# Mutating a nanobody against a cupin protein

The target is a cupin domain-containing protein from Micrococcales.

Target sequence: MNIEPVLPTTKNPPERFAGDVWLDPIAMPHEEGQTMVVATVRFAPGARTAWHSHEYGQYLRVTQGIGRFGTRDGKIIEVHPGQTLYTPPGEEHWHAAAPGCFMEHIAMLQNGEDPSTLQRARHPRLRPRREGHGSP

Starting nanobody, numbered sequentially: QVQLQESGGGLVQAGGSLRLSCAVSGITVEDGFIYWYRQAPGKQRELVAIIIAEDYTKYADSAKGRFTISRDNTKNTVYLQMDNLKPEDTAVYYCNAFNVMFSYWGQGTQVTVSS

The two are predicted to dock like this:
Amino acid sequence: MNIEPVLPTTKNPPERFAGDVWLDPIAMPHEEGQTMVVATVRFAPGARTAWHSHEYGQYLRVTQGIGRFGTRDGKIIEVHPGQTLYTPPGEEHWHAAAPGCFMEHIAMLQNGEDPSTLQRARHPRLRPRREGHGSP
Amino acid sequence: QVQLQESGGGLVQAGGSLRLSCAVSGITVEDGFIYWYRQAPGKQRELVAIIIAEDYTKYADSAKGRFTISRDNTKNTVYLQMDNLKPEDTAVYYCNAFNVMFSYWGQGTQVTVSS
């Protein structure tokens, strides 16, 4: 057994995120047959992901701040520190910090997504972020 | 926009060499988690090699001693040098840049090793 190397914090590209989001890797596949992926994801106030899904689903545990998570049917769930959200395989969703809040969650998933599926993800259409400047 | 473009595949005789390239735009390979995978027809995709920050590298048992992963940060490109190629190395080779929430893949490059 070894202490793993220190992995750098990365900032996500703007095509998949609005605002500032940072990732701190915890576990990544590095042996044959491994698929486990774990990271801390940190959202600045007003930050959000694009719409996306995961072929094998995803667990999201909020550790600090207040999270908002939405699905295509317009449902929005507010999640607080110590709570875990499960997103089933194929369910499109987005992650965001609640209005006026930062948010941090751990993401836990499996790597193994089909390349064509991941390339079709879009920016999130958050209520009220998506419609914030569209009101007359 | 994050894009990965593999190149350098082709037909080669057993014992030969190929160098694959993965040109990356939209993210930086210097800080990235870059993987080479391959998939032969009818088989599951398998890991070949990994390069991550500070040049941490790992190889599948089938690649050890024959393949070398490297990067050129000035060109934002990752390479897979494949030496002493065998027919069982025949596959489509994919590069994968991974940021925990999103996995980015190229379209693949075909490598065919004839006996």
């Amino acid at each position: 057994m070894n202490i793993e190397p220190v992995l750098p914090t990365t900032k996500n590209p703007p095509e998949r995120f609005a605002g500032d989001v940072w990732l701190d890797p915890i576990a990544m596949p590095h042996e044959e047959g491994q698929t486990m992926v774990v990271a801390t994801v940190r959202f600045a106030p007003g930050a959000r992901t694009a719409w996306h899904s995961h072929e094998y689903g995803q667990y999201l545990r909020v550790t600090q701040g207040i999270g908002r998570f939405g699905t295509r049917d317009g449902k929005i769930i507010e999640v607080h520190p110590g709570q875990t959200l499960y997103t089933p395989p194929g369910e499109e969703h987005w992650h965001a910090a609640a209005p006026g809040c930062f948010m941090e969650h751990i993401a836990m998933l499996q790597n193994g997504e089909d390349p064509s599926t991941l390339q079709r993800a879009r920016h999130p259409r958050l209520r009220p972020r998506r419609e914030g400047h569209g009101s007359p | 926009q994050v894009q990965l473009q593999e190149s350098g595949g082709g037909l080669v005789q057993a014992g030969g060499s190929l160098r694959l390239s993965c040109a990356v735009s939209g993210i930086t390979v210097e800080d990235g988690f870059i993987y080479w995978y391959r998939q032969a027809p009818g088989k599951q995709r398998e890991l070949v090699a990994i390069i991550i920050a500070e040049d941490y590298t790992k190889y599948a048992d089938s690649a050890k001693g024959r393949f070398t992963i490297s990067r050129d940060n000035t060109k934002n490109t990752v390479y897979l040098q494949m030496d002493n190629l065998k027919p069982e190395d025949t596959a489509v080779y994919y590069c994968n840049a991974f940021n925990v929430m999103f996995s980015y893949w190229g379209q693949g490059t075909q490598v065919t090793v004839s006996s």

All structures and binding changes here are computed predictions, not measurements.

## Trial 1

The binder receives Y56->S, N99->V and F102->S. On the target, Y56 rests against P5, N99 against L23, and F102 against R16, F17 and H52.

The combination is predicted to be damaging and is dropped. No reliable pose emerges, perhaps because the serines remove so much aromatic surface.

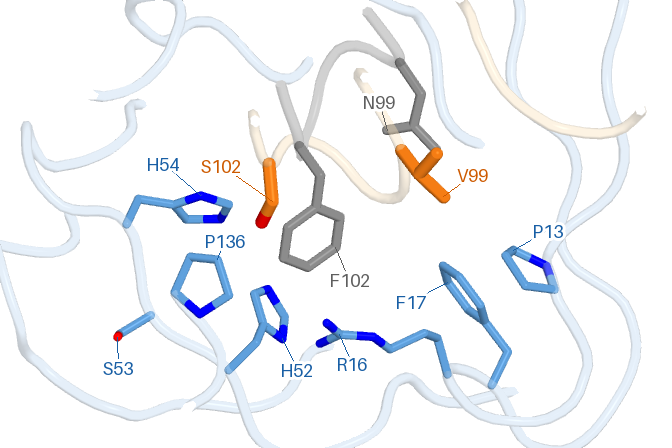
F102->S and N99->V near target R16, F17 and H52, with old side chains gray, new ones orange and target residues blue. Each close-up shows one of several predicted models, with close polar atoms joined by dashes; the text goes by what most predictions agree on, which may be fewer bonds.

## Trial 2

The mutations are A53->G, N99->S and V100->Y. A53 meets target P8, N99 meets L23, and V100 lies against L23, V37 and A39.

Predicted affinity hardly changes, so the parent stays. Y100 finds a patch including target F17, W22 and V41, but G53 and S99 contribute little contact. Gains and losses may cancel.

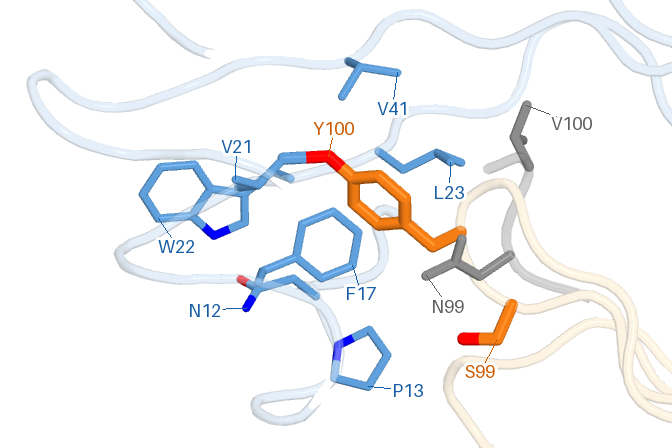
V100->Y and N99->S with target F17, W22, L23 and V41.

## Trial 3

A53->I and N99->F, at target P8 and L23 respectively, accompany M101->Y. This CDR3 methionine sits among target F17, V41, T49 and H95.

The set is predicted to be tolerated, without displacing the parent. I53 keeps P8, F99 moves to P13, and Y101 hydrogen-bonds to target H105. Binder R45 loses a hydrogen bond, possibly offsetting the gain.

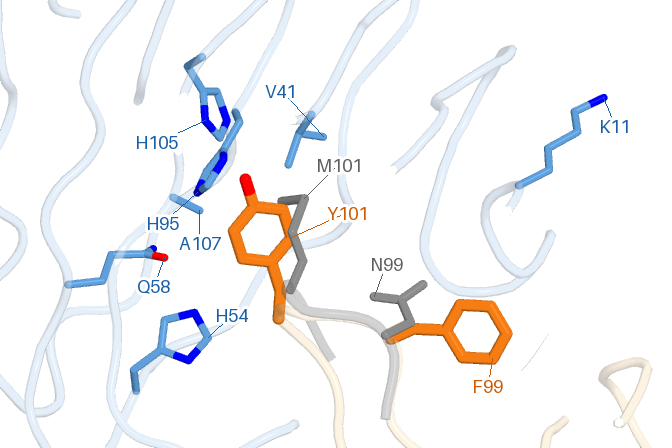
M101->Y and N99->F with target V41, H54, H95 and H105.

## Trial 4

Y35->T shrinks a CDR1 residue that only grazes target M28 and P29.

Affinity is expected to stay level, and Y35 is retained. Threonine makes no lasting contact, so the ring appears dispensable in this parent.

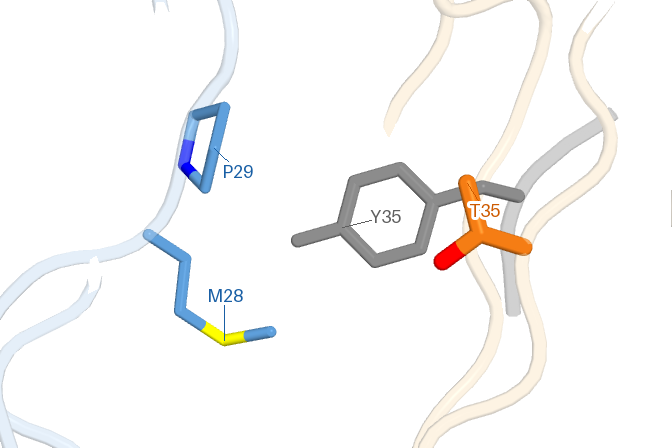
Y35->T beside target M28 and P29.

## Trial 5

I50->F enlarges a CDR2 side chain lying against target H30.

The swap is predicted to be neutral and is not kept. F50 meets the same histidine, suggesting that either hydrophobic shape serves.

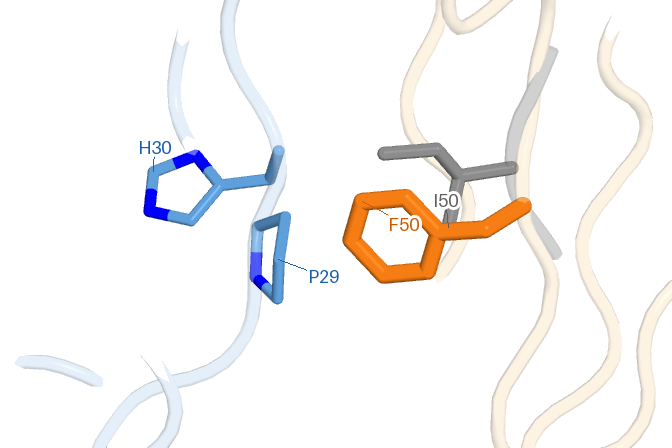
I50->F beside target P29 and H30.

## Trial 6

I52->L alters the contact with target L7, while M101->F replaces the methionine among target F17, V41, T49 and H95.

Together they are expected to enhance affinity, and this design becomes the parent. Both keep their partners, and binder F33 gains target L23. A rigid ring may fill the pocket better than flexible methionine, though neither mutation is tested alone.

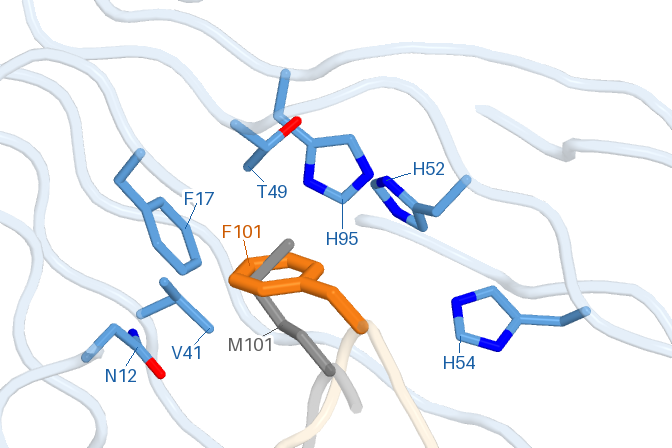
M101->F among target F17, V41, T49 and H95.

## Trial 7

Next come D31->T, Y56->F and F102->W. In the parent, D31 skims target T10 and K11, Y56 touches L7, and F102 touches R16.

With no clear change in predicted affinity, the parent stands. The pose shifts, F56 meets target P5, and W102 spreads over P13, R16 and F17. Broader contact evidently need not bring an advantage.

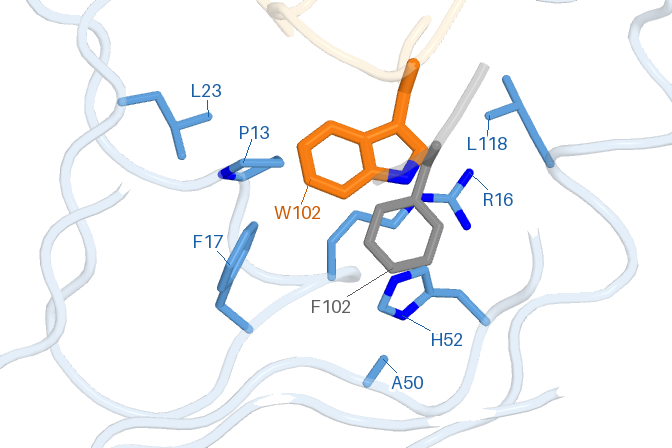
F102->W near target P13, R16 and F17.

## Trial 8

Y56->F and F102->W, at target L7 and R16, now join S103->P, whose serine brushes target N111.

This too is predicted to be tolerated but is not adopted. In a different pose, W102 covers target P13, R16, F17 and L23, while F56 and P103 lack stable partners, which may cancel any benefit.

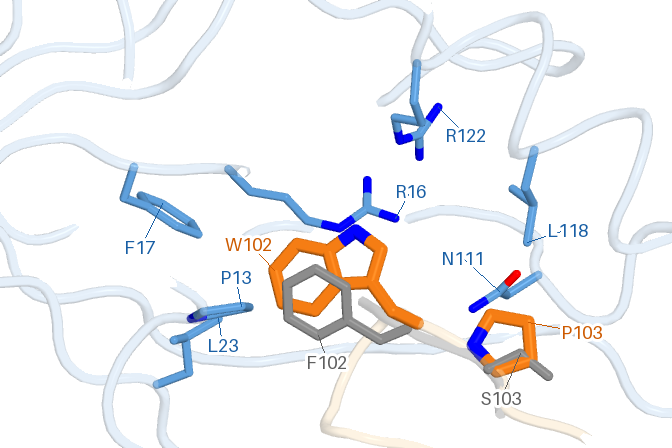
F102->W and S103->P near target R16, F17 and N111, with the old binder overlaid on the new pose.

## Trial 9

Y35->D puts an acid in place of a ring that now leans on target M28.

The mutation is expected to reduce affinity sharply and is rejected. The binder has no dependable pose. Since threonine was tolerated earlier, the likely problem is a poorly solvated charge beside nonpolar M28 and P29.

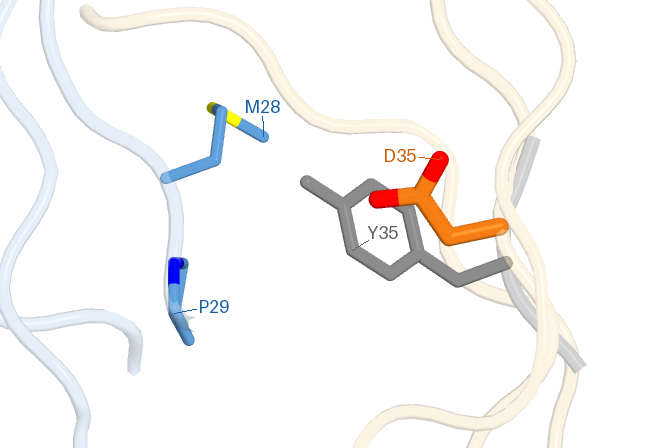
Y35->D next to target M28 and P29.

## Trial 10

Y56->F and F102->W, again at target L7 and R16, are combined with F98->K. F98, in CDR3, contacts target M28, V37 and N111.

The trio is predicted to be advantageous and forms the new parent. The pose shifts: K98 keeps M28, F56 spans P5, L7 and H30, and W102 hydrogen-bonds to N12. Binder Y35 and L47 gain hydrogen bonds to target P29 and E32. Lysine may permit this reseating and suit the acidic surroundings, but its effect is not isolated.

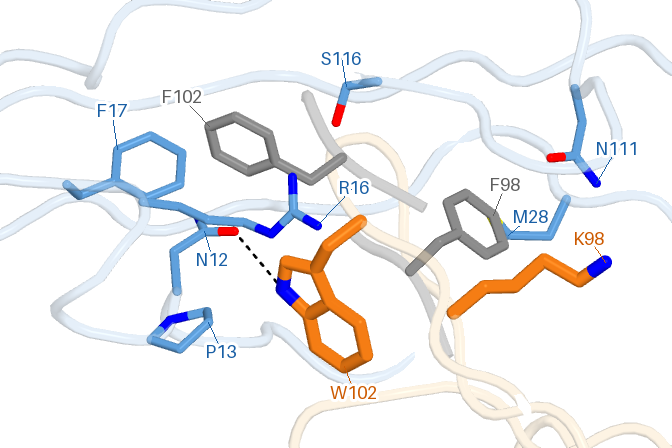
F102->W and F98->K with target N12, P13, R16 and M28.

## Trial 11

The mutations are I27->F, Y35->F and L52->Y. I27 touches target P13, Y35 hydrogen-bonds to the P29 backbone, and L52 lies against L7 and H30.

A reduction in affinity is expected, so the parent remains. Y52 adds target P5, but F27 loses its partner and F35 lacks the bonding hydroxyl. Binder L47 and K58 also lose hydrogen bonds to the target, so a loosened grip on this loop is a plausible cause.

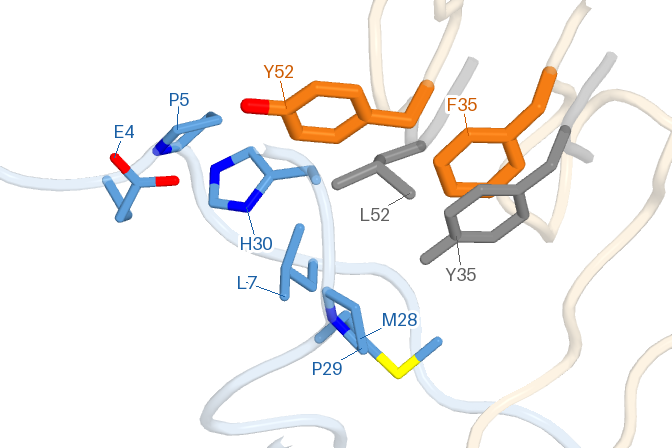
L52->Y and Y35->F near target P5, L7, P29 and H30.

## Trial 12

Y35->D is tried in the current parent, where the tyrosine hydrogen-bonds to the backbone of target P29.

It is predicted to be severely damaging and is discarded. Again no trustworthy pose appears. Aspartate cannot donate that bond, and nearby target E31 and E32 may repel it.

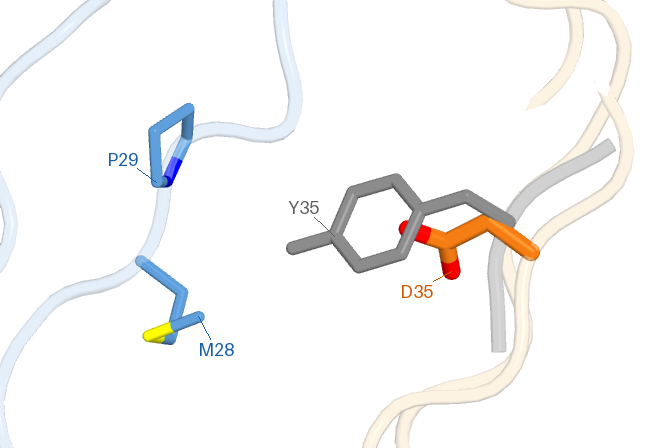
Y35->D at target M28 and P29.

## Trial 13

E30->D, K58->R and S103->D are made together. Binder E30 grazes target T10, and S103 touches P115. K58 hydrogen-bonds to target H30 and forms a salt bridge with E31.

Affinity is expected to fall, and none is kept. R58 preserves the salt bridge but not the hydrogen bonds, while both aspartates make only glancing contact. Lysine's geometry may matter, as may adding an acid near target E113.

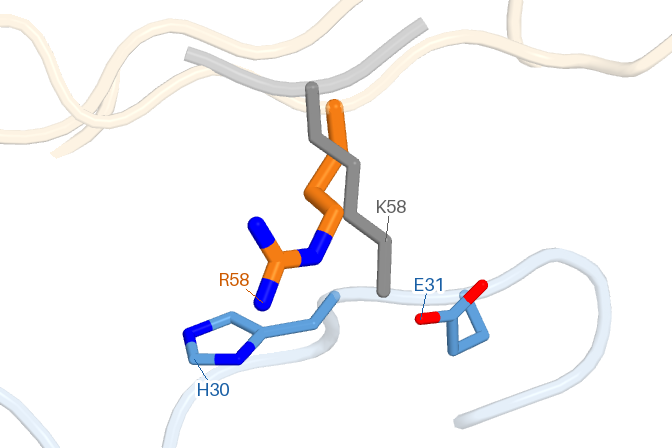
K58->R with target H30 and E31.

## Trial 14

D31->T alone changes a CDR1 residue that has a backbone hydrogen bond with target T10.

This mutation is expected to enhance affinity and is carried forward. The pose shifts, leaving T31 lightly against target T9 and T10, while binder K98 gains P29 and W102 gains D114. Other contacts vanish, so the contacts offer no clear explanation. Shedding negative charge may help against this acidic target.

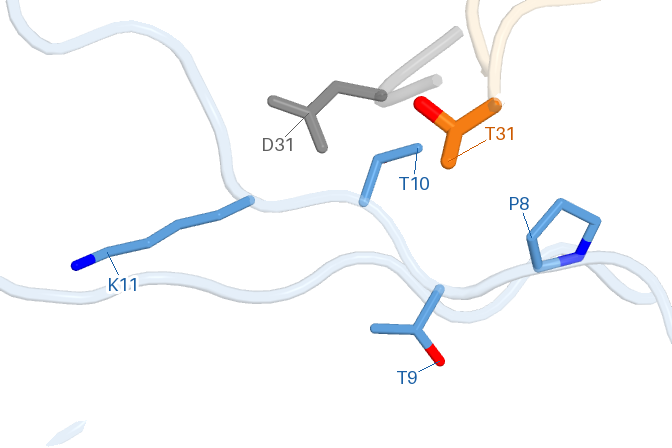
D31->T beside target P8, T9, T10 and K11.

## Trial 15

N99->Q lengthens a CDR3 residue that has a backbone hydrogen bond with target N111.

The change is predicted to be advantageous and enters the parent. Q99 rests on target P13, binder W102 gains P13 and L23, and F33 gains P8. The benefit may come from how these rings settle.

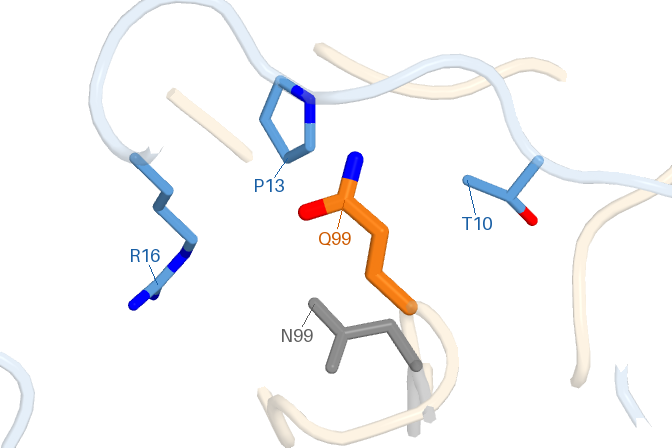
N99->Q near target T10, P13 and R16.

## Trial 16

Q99->N, at target P13, is paired with F101->L. F101 now occupies a hydrophobic patch of target L23, V37, A39, V41, A107 and L109.

A large loss of affinity is expected, and the parent is retained. L101 reaches only L23, A107 and L109, and binder W102 loses P13 and L23. Leucine probably underfills the patch, although undoing the previous mutation may also contribute.

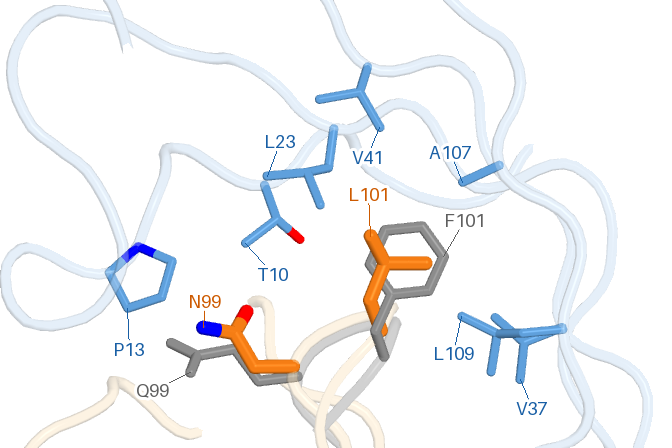
F101->L and Q99->N with target P13, L23, V37, V41 and L109.

## Trial 17

F56->I replaces the CDR2 ring lying against target P5 and H30.

The prediction is strongly damaging, so F56 stays. Isoleucine holds no lasting contact, and binder F33 and Y35 lose packing too. Hydrophobicity alone seems insufficient, and a flat ring's reach probably matters.

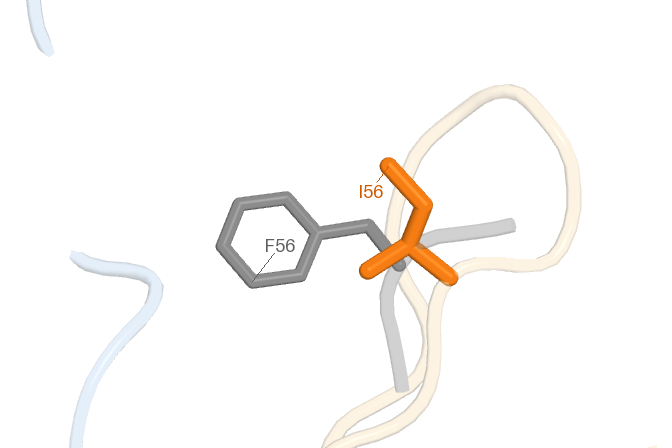
F56->I with the old binder overlaid on the new pose and no target residue near enough to draw.

## Trial 18

The mutations are A53->T, Q99->D and S103->P. A53 has no stable partner, Q99 touches target P13, and S103 brushes N111.

The combination is expected to enhance affinity and is kept. P103 settles against N111, T53 and D99 touch the target only lightly, and binder L52 gains L7, M28 and H30. Proline may stiffen CDR3 usefully, but it brought no gain in the trial 8 combination, and credit cannot be divided.

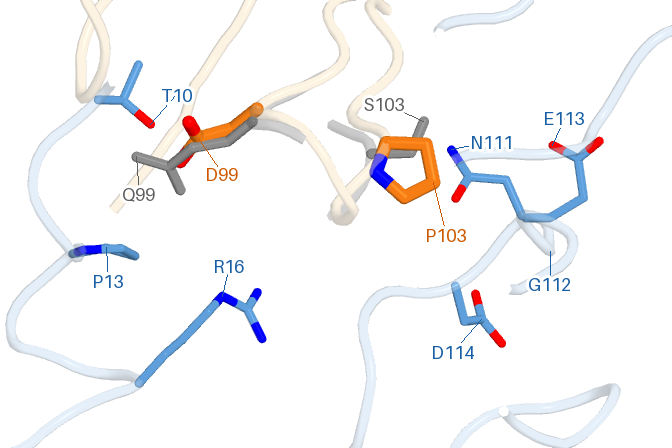
S103->P and Q99->D near target P13, R16 and N111.

## What the target favors

The best design is that of trial 18, predicted to bind far more strongly than the start. It carries D31->T, I52->L, A53->T, Y56->F, F98->K, N99->D, M101->F, F102->W and S103->P.

Final sequence: QVQLQESGGGLVQAGGSLRLSCAVSGITVETGFIYWYRQAPGKQRELVAIILTEDFTKYADSAKGRFTISRDNTKNTVYLQMDNLKPEDTAVYYCNAKDVFWPYWGQGTQVTVSS

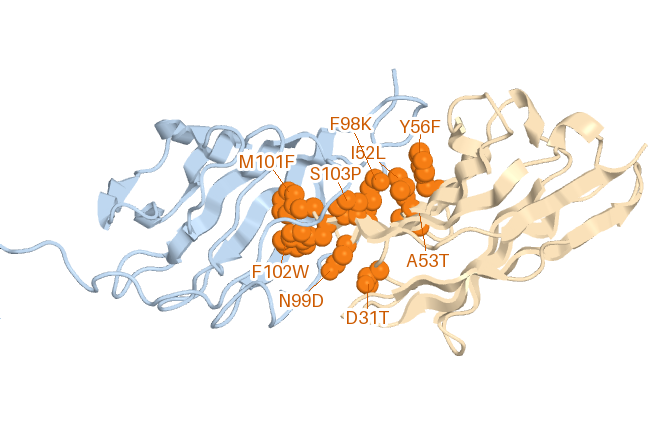
The final complex, with the target pale blue, the binder pale orange and mutated side chains as orange spheres.

The predictions favor aromatic CDR3 residues against the target's hydrophobic strands and neighboring loop. Binder F101 covers V37, A39, V41, A107 and L109, while W102 spans P13, R16, F17 and L23. Beside them, the smaller V100 meets target L23 and P25.

A second region needs hydrophobic side chains, with binder F33, L52 and F56 against target P5, L7, P8, M28 and H30. Polar anchors complete the modelled interface: binder Y35 bonds to the P29 backbone, K58 to H30 and E31, and R45 to E113. Threonine is preferred over aspartate at binder position 31, while lysine at 98 and proline at 103 are supported only in combinations.

Above all, the predictions disfavor aspartate at binder position 35 and isoleucine at 56. Less directly, they argue against shrinking the rings at 101 and 102 or giving up the hydrogen bonds of K58.